# Side-chain replacements in a minibinder against SdhE

The target was the FAD assembly factor SdhE from a Rhodospirillaceae bacterium, a member of a family that helps attach flavin to succinate dehydrogenase. The site lay near its N-terminus, along an arginine-rich helix with exposed aromatic side chains, and extended into the loop and helix that follow.

Target sequence: MPAPLDIRRRQVRFRCWHRGTREMDLLLGRFADEHLVDLTEEGLGQLEALLEAPDPQLYAWYSGREPVPATYDTFVMRLFKNFRFTPPQP

Starting minibinder, 63 residues: MSEAERRLARFLNDLHELFVAGGPAAVEPFIIPRPPSILDRHERKYRNSRDWRRLLAFIRSRQ

Predicted starting complex, target first:
């Protein structure tokens, strides 16, 4: 059986917080903590798909340095691009 | 506690909470070897940590 939606949300949160660099952990983890509870199953699936992209690519889309491909131009991507956070100081 | 140690502690706590919530199946995607796994991304940084080695031993015993 597919994982319950709550478990999928928890798994996505784990993926967001554990990217491997401090900056991406905080960007994606804080985004997840602010928005995951409000995503529909469709939105969660969009986030799951987005997280398959390499982090340098995700950041290039987030920052606007590279255009978002149509395949990734979803509601969740737009929500992510509108998310503002202040990077922690080292 | 160093930033690296703080981040490892969070990783282990989050993994534990996920296991409590959904059992072995919930954590399986993060511990079954597939490149690049979350474990692969973390190994370089934490290979000498006692807690990391205990995690890897636990995972190995489940395979």
């Amino acid at each position: 059986m597919p994982a319950p939606l709550d478990i999928r949300r928890r798994q996505v949160r784990f993926r967001c917080w554990h990217r491997g660099t401090r900056e991406m952990d905080l960007l994606l983890g804080r985004f997840a903590d602010e928005h995951l509870v409000d995503l529909t199953e469709e939105g969660l699936g969009q986030l799951e798909a987005l997280l398959e992209a390499p982090d340098p690519q995700l950041y290039a889309w987030y920052s606007g340095r590279e255009p978002v491909p149509a395949t990734y131009d979803t509601f969740v991507m737009r929500l992510f691009k509108n998310f503002r956070f202040t990077p922690p100081q080292p | 506690m160093s930033e690296a140690e703080r981040r490892l502690a969070r990783f282990l706590n989050d993994l534990h909470e996920l296991f409590v919530a959904g059992g072995p199946a919930a954590v399986e995607p993060f511990i079954i070897p597939r490149p690049p796994s979350i474990l692969d991304r973390h190994e370089r940084k934490y290979r000498n940590s006692r807690d990391w080695r205990r995690l890897l031993a636990f995972i190995r015993s489940r395979q």

All structures described here were modeled, and every binding outcome was predicted from those models rather than measured.

In the starting complex, the binder's first helix ran along the site from target R10 to D25. Its second helix met target Q11, F14 and R15, and its third reached R15, H18 and R19. Each round made one or two replacements in the best design so far and was judged against that design.

## Round 1: A25→I

Binder A25, in the second helix, only grazed target Q11. Its replacement with isoleucine was computed to be unfavorable. The variant could not be placed reliably on the target, so no contacts explained the result, although a β-branched side chain may have suited this helical position poorly.

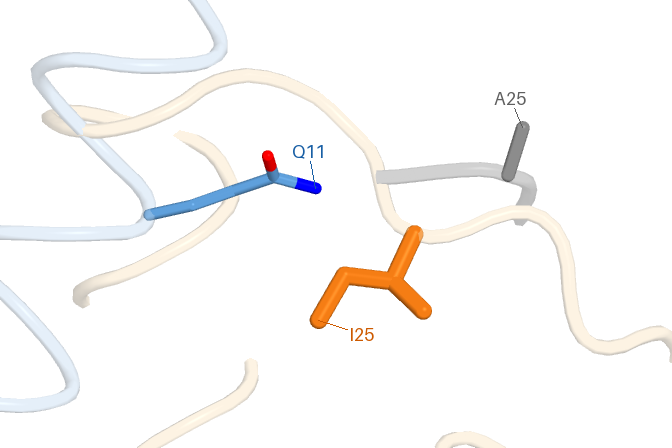
A25→I near target Q11, overlaid on the earlier pose, with the old side chain gray, the new one orange and target residues blue. Here and below, any dashes link polar atoms that lie close in one sampled model; a bond that most other predictions lack is treated as absent in the text.

## Round 2: L15→P and F30→H

In the first helix, binder L15 rested on target F14, while F30 in the second covered target Q11, F14 and R15. Replacing them with proline and histidine was computed to be unfavorable, and no dependable complex emerged. Proline could have disrupted the helix and histidine could have weakened nonpolar packing, but their effects were not separated.

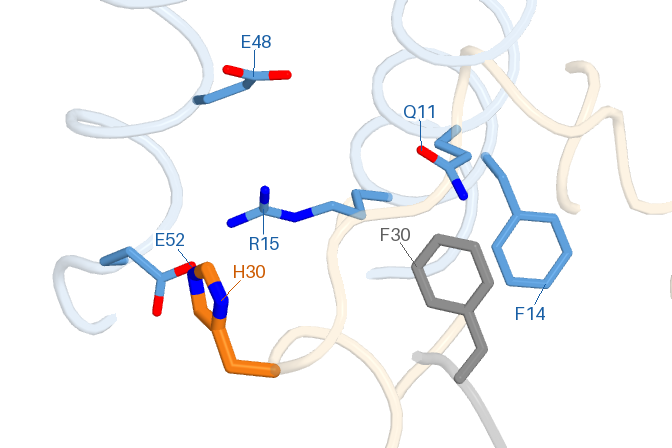
F30→H superimposed on the earlier pose, with target residues including Q11, F14 and R15.

## Round 3: R10→Q and D14→Y

Both replacements fell in the first helix. Binder R10 lay against target W17 and H18, and binder D14 touched target F14 and hydrogen-bonded to H18. The pair was computed to be unfavorable. The binding geometry became uncertain, leaving loss of the aspartate's hydrogen bond as only one possible cause.

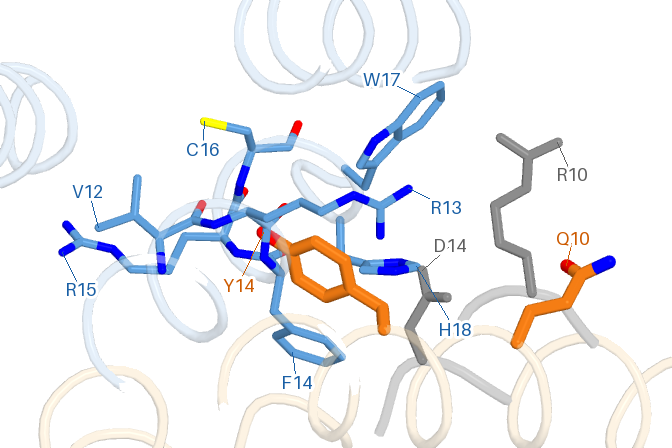
R10→Q and D14→Y laid over the earlier pose, beside target F14, W17 and H18.

## Round 4: D14→E and L18→F

Binder D14, the partner of target F14 and H18, was lengthened to glutamate, and first-helix L18, which touched target R10, Q11 and F14, became phenylalanine. Together the replacements were computed to be unfavorable, with no clear placement of the binder. Since charge and hydrophobic character were preserved, added size at either position may have been the difficulty.

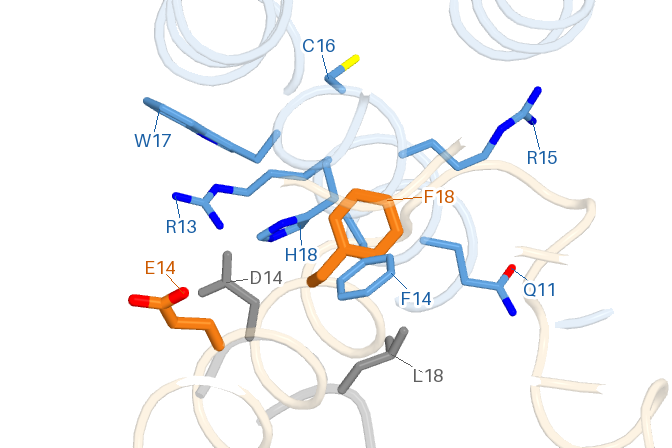
D14→E and L18→F on the earlier pose, with target Q11, F14, H18 and their neighbors.

## Round 5: I38→L

In the third helix, binder I38 leaned on target R15. Exchanging it for its isomer leucine was computed to be unfavorable. Side-chain shape may have mattered here, but the model was too uncertain to show how.

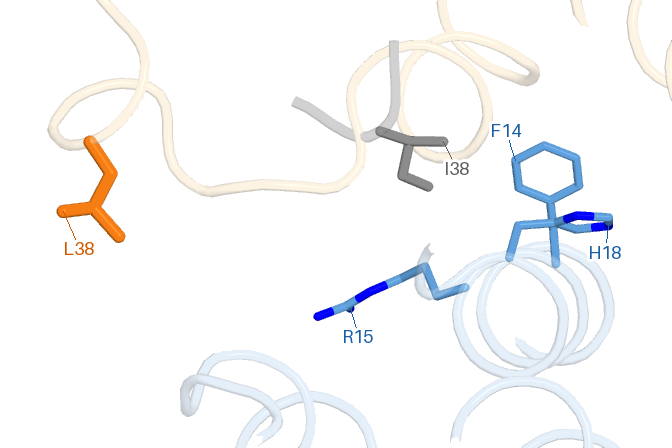
I38→L overlaid on the earlier pose near target F14, R15 and H18.

## Round 6: F11→I

The ring of binder F11, in the first helix, sat against target F14 and H18. Isoleucine in its place was computed to be about neutral and was not carried forward. I11 retained only the contact with H18. Binder R10 also lost target W17, and binder L18 lost target F14. A smaller nonpolar side chain therefore appeared adequate at position 11.

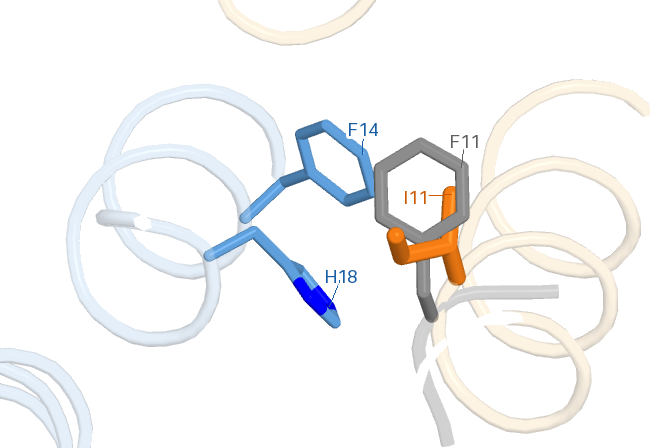
F11→I beside target F14 and H18.

## Round 7: F11→Y

Tyrosine added a hydroxyl to the same binder ring that faced target F14 and H18. This replacement was computed to be unfavorable and gave no trustworthy arrangement of the two chains. Given the tolerance of isoleucine, the extra polarity or length was a plausible cause.

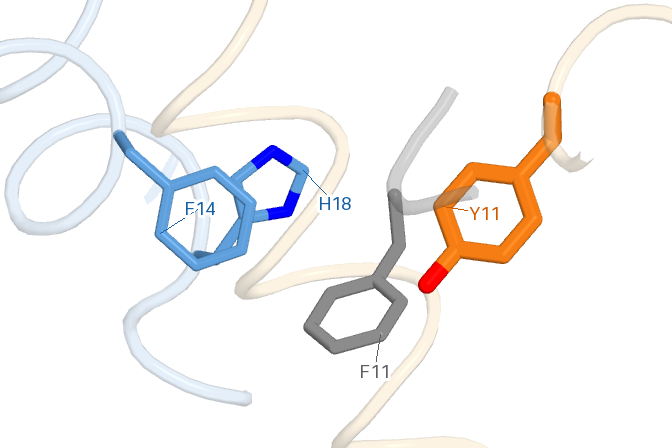
F11→Y superimposed on the earlier pose, with target F14 and H18.

## Round 8: A21→L

Near the end of the first helix, binder A21 touched target R10. Its replacement with leucine was computed to be strongly favorable, and the variant became the best design so far.

L21 kept the contact with target R10 and also reached I7, while binder E17 formed a salt bridge with target R10. Binder R7 lost its hydrogen bond to the target G20 backbone, and binder L18 and H42 lost contact with target F14 and H18, respectively. The larger side chain probably covered nonpolar surface that alanine could not reach, and this, with the new salt bridge, seemed to outweigh the losses.

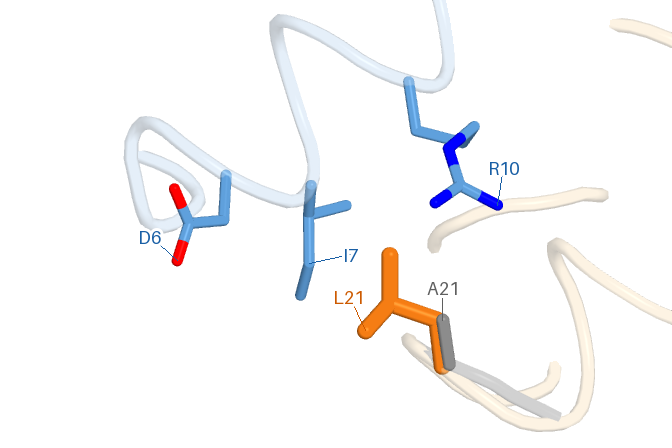
A21→L with target D6, I7 and R10.

## Round 9: R7→E

In the design now carrying L21, first-helix R7 formed a salt bridge with target D25. Reversing its charge with glutamate was computed to be strongly unfavorable. E7 merely brushed target R22. Binder I38 and H42 gained contacts with target F14 and H18, but binder R41 came close to the similarly charged target R19. Removing the salt bridge and putting an acid near D25 was the likeliest explanation.

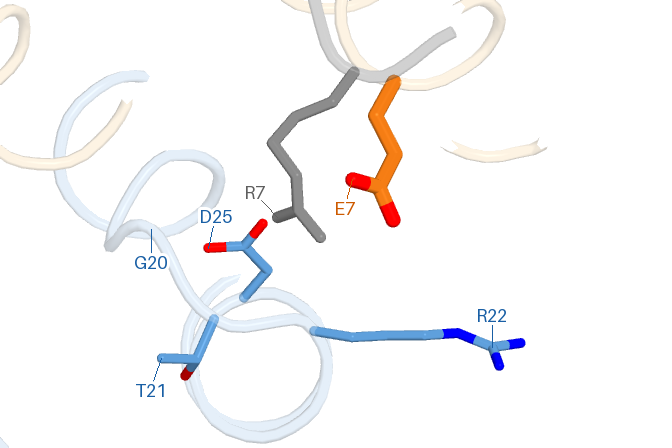
R7→E with target G20, T21, R22 and D25.

## Round 10: H16→V and L21→A

Binder H16, a first-helix residue without a persistent target contact, became valine, while L21, which touched target I7 and R10, reverted to alanine. The combination was computed to be highly unfavorable. V16 likewise made no lasting contact, A21 no longer reached I7, and the salt bridge from binder E17 to target R10 disappeared. Contacts gained by binder L18, I38 and R41 did not compensate. Round 8 pointed to the reversion as the main cause, though valine may also have destabilized the helix.

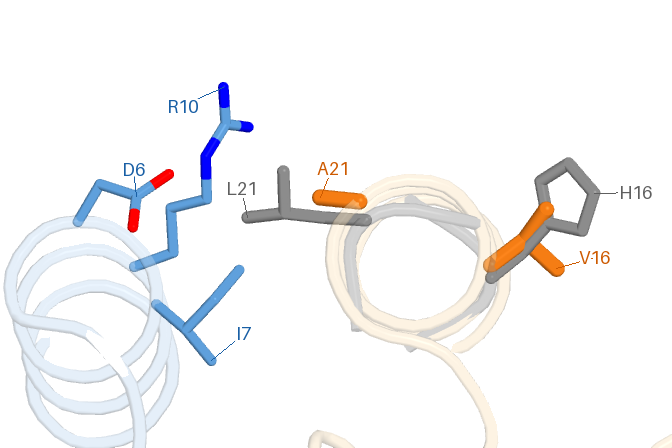
H16→V and L21→A, shown with target D6, I7 and R10.

## Round 11: L21→K

Lysine replaced binder L21 where it met target I7 and R10. The change was computed to be strongly unfavorable, and the binder had no well-defined position. A positive charge was presumably a poor match for a surface formed by isoleucine and arginine.

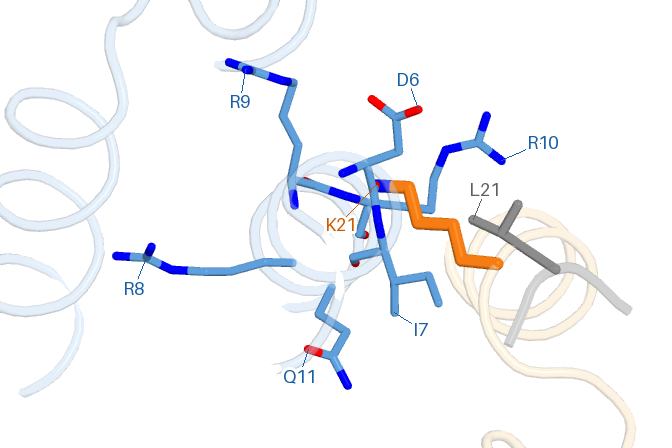
L21→K laid over the earlier pose, beside target residues D6 through Q11.

## Round 12: F11→K and L18→F

Binder F11 contacted target F14 and H18, and binder L18 now touched target R10 and Q11. Introducing lysine and phenylalanine, respectively, was computed to be very unfavorable. No reliable complex was obtained. Charge at position 11 or crowding at position 18 could have been responsible, but neither replacement was tested alone.

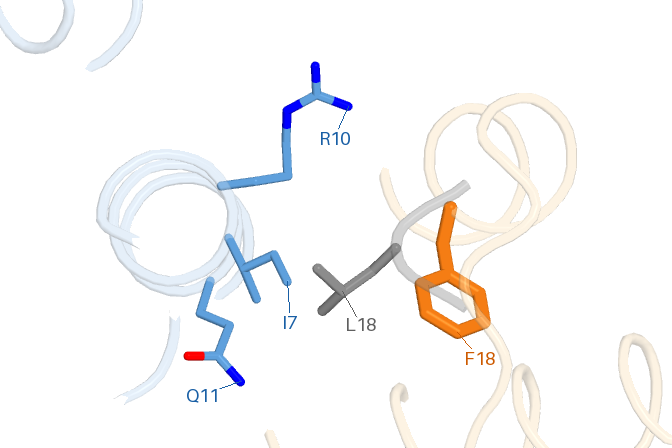
L18→F on the earlier pose, with target I7, R10 and Q11.

## Round 13: F30→A

Alanine removed the ring with which binder F30 spanned target Q11, F14 and R15. This truncation was computed to be strongly unfavorable and left the binding mode unresolved. As a single replacement, it suggested that the ring was an important support, whether through direct packing or by holding the binder's helices together.

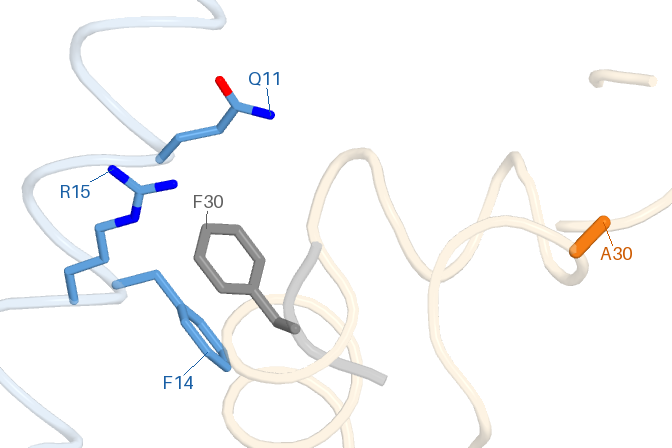
F30→A overlaid on the earlier pose against target Q11, F14 and R15.

## Round 14: R10→K and L21→I

At this stage binder R10 only skimmed target H18, while binder L21 lay on target I7 and R10. Their replacement with lysine and isoleucine was computed to be favorable, and both were carried forward in the best design so far.

I21 kept the same partners as leucine. K10 settled against target W17, although near the positive charge of target R13, and binder D14 gained a salt bridge with R13. The added packing and salt bridge may have outweighed the repulsion, or isoleucine may have fitted its patch better. The gain could not be assigned to either replacement.

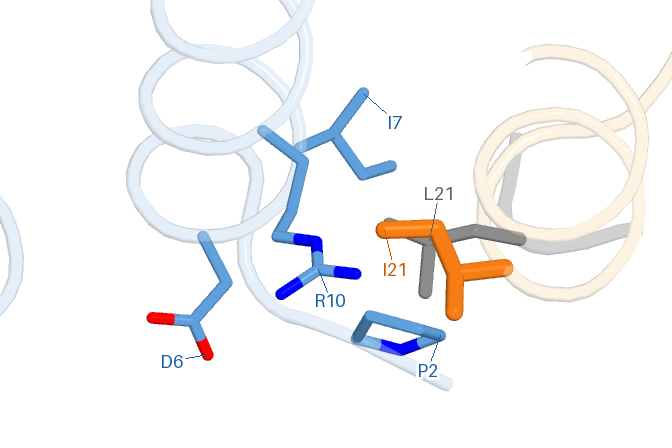
L21→I with target P2, D6, I7 and R10.

## Round 15: F11→R

In the design with K10 and I21, binder F11 still rested on target F14 and H18. Arginine at this position was computed to be unfavorable. R11 preserved both contacts, but the salt bridges from binder D14 to target R13 and from binder E17 to target R10 were lost. Another positive charge facing this basic helix may have disturbed the neighboring ion pairs.

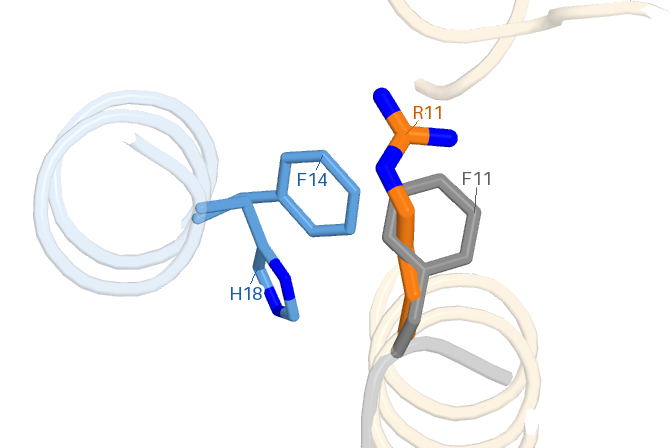
F11→R next to target F14 and H18.

## Round 16: F11→R and I21→A

The replacement of binder F11, over target F14 and H18, was repeated alongside truncation of binder I21, which covered target I7 and R10. This pair was computed to be strongly unfavorable, and no credible bound arrangement remained. The penalty exceeded that of arginine alone, consistent with a need for nonpolar bulk at position 21.

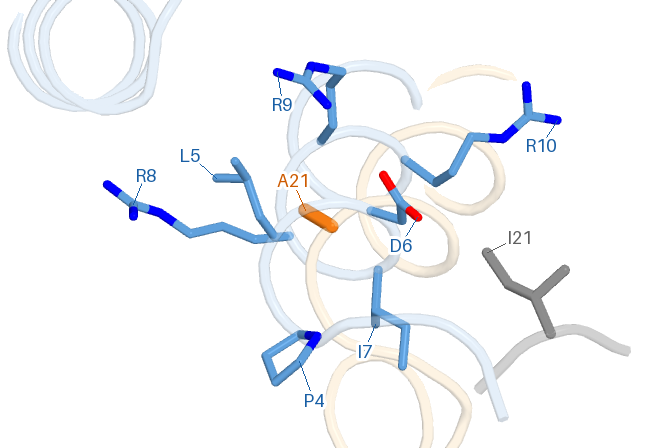
I21→A superimposed on the earlier pose, with target residues P4 through R10.

## Round 17: R7→D and K10→E

Two basic residues of the first helix became acidic. Binder R7 had paired with target D25 and hydrogen-bonded to the G20 backbone, while binder K10 had touched target W17 near R13. The double reversal was computed to be highly unfavorable.

D7 had no stable partner, and E10 scarcely reached target H18. Binder E3 gained a salt bridge with target R22 and binder I38 met target F14, while binder R41 approached the like charge of target R19. As in round 9, losing the pairing with D25 probably contributed, though the share due to K10→E was unknown.

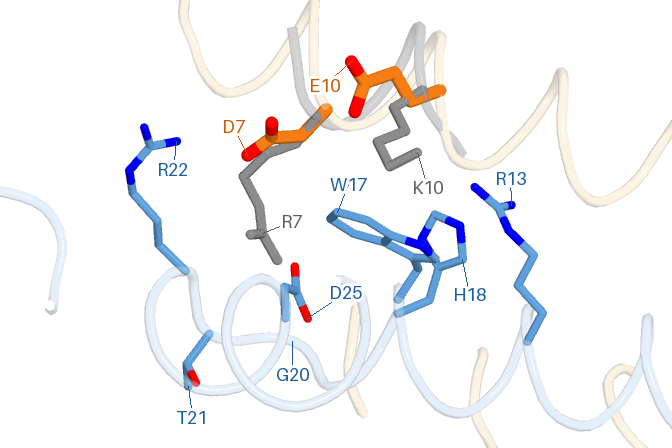
R7→D and K10→E among target R13, W17, H18, G20, R22 and D25.

## Round 18: A25→L and F30→K

In the second helix, leucine replaced binder A25, which lightly touched target Q11, and lysine replaced binder F30, which lay across target Q11, F14 and R15. The result was computed to be strongly unfavorable, with no dependable model of the complex. Loss of the ring and a new positive charge near R15 offered a likely explanation, although leucine may have added to the cost.

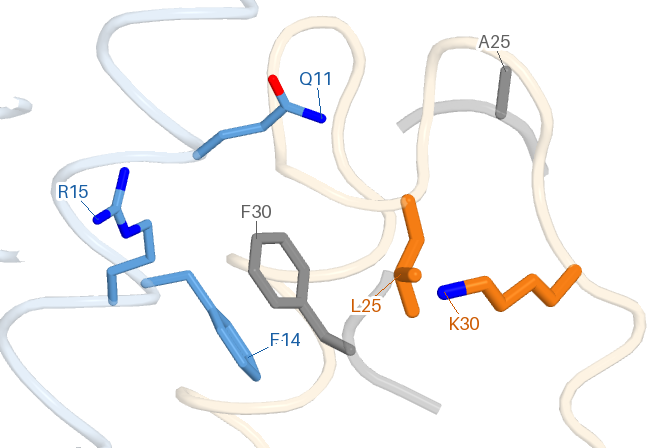
A25→L and F30→K laid over the earlier pose, with target Q11, F14 and R15.

## The final design and the preferences of the site

The best design overall came from round 14. It differed from the start by R10→K and A21→I, and its binding was computed to be far more favorable.

Final sequence: MSEAERRLAKFLNDLHELFVIGGPAAVEPFIIPRPPSILDRHERKYRNSRDWRRLLAFIRSRQ

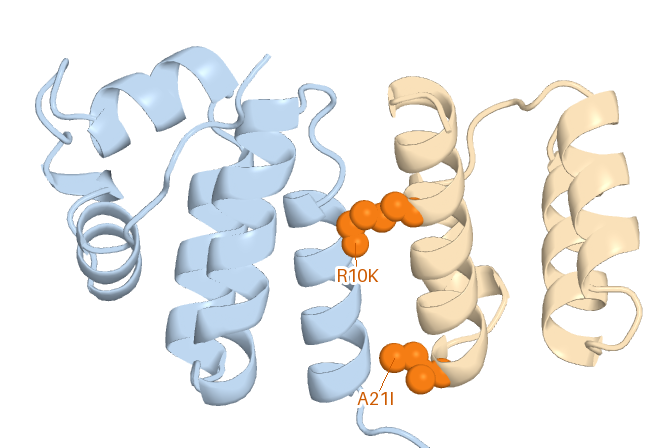
The whole final complex, with the target pale blue, the binder pale orange and the side chains that differ from the start as orange spheres.

The predictions favored a nonpolar core along the target helix. The clearest gain came from a larger aliphatic residue at binder position 21, where leucine or isoleucine covered target I7 and R10. Phenylalanine was preferred at position 30, across target Q11, F14 and R15, while position 11 accepted phenylalanine or isoleucine beside target H18. Binder L15 and L18 completed this surface, and the backbone of binder A26 hydrogen-bonded to target Q11, though their individual contributions were not isolated.

Around that core, the predictions favored complementary charges, most clearly binder R7 opposite target D25. The final model also paired binder D14 and E17 with target R13 and R10, and placed binder K10 on target W17. The choices predicted to be worth avoiding were an acid at binder position 7, tyrosine or a positive charge at 11, alanine or lysine at 21, isoleucine at 25, loss of the phenyl ring at 30 and leucine at 38.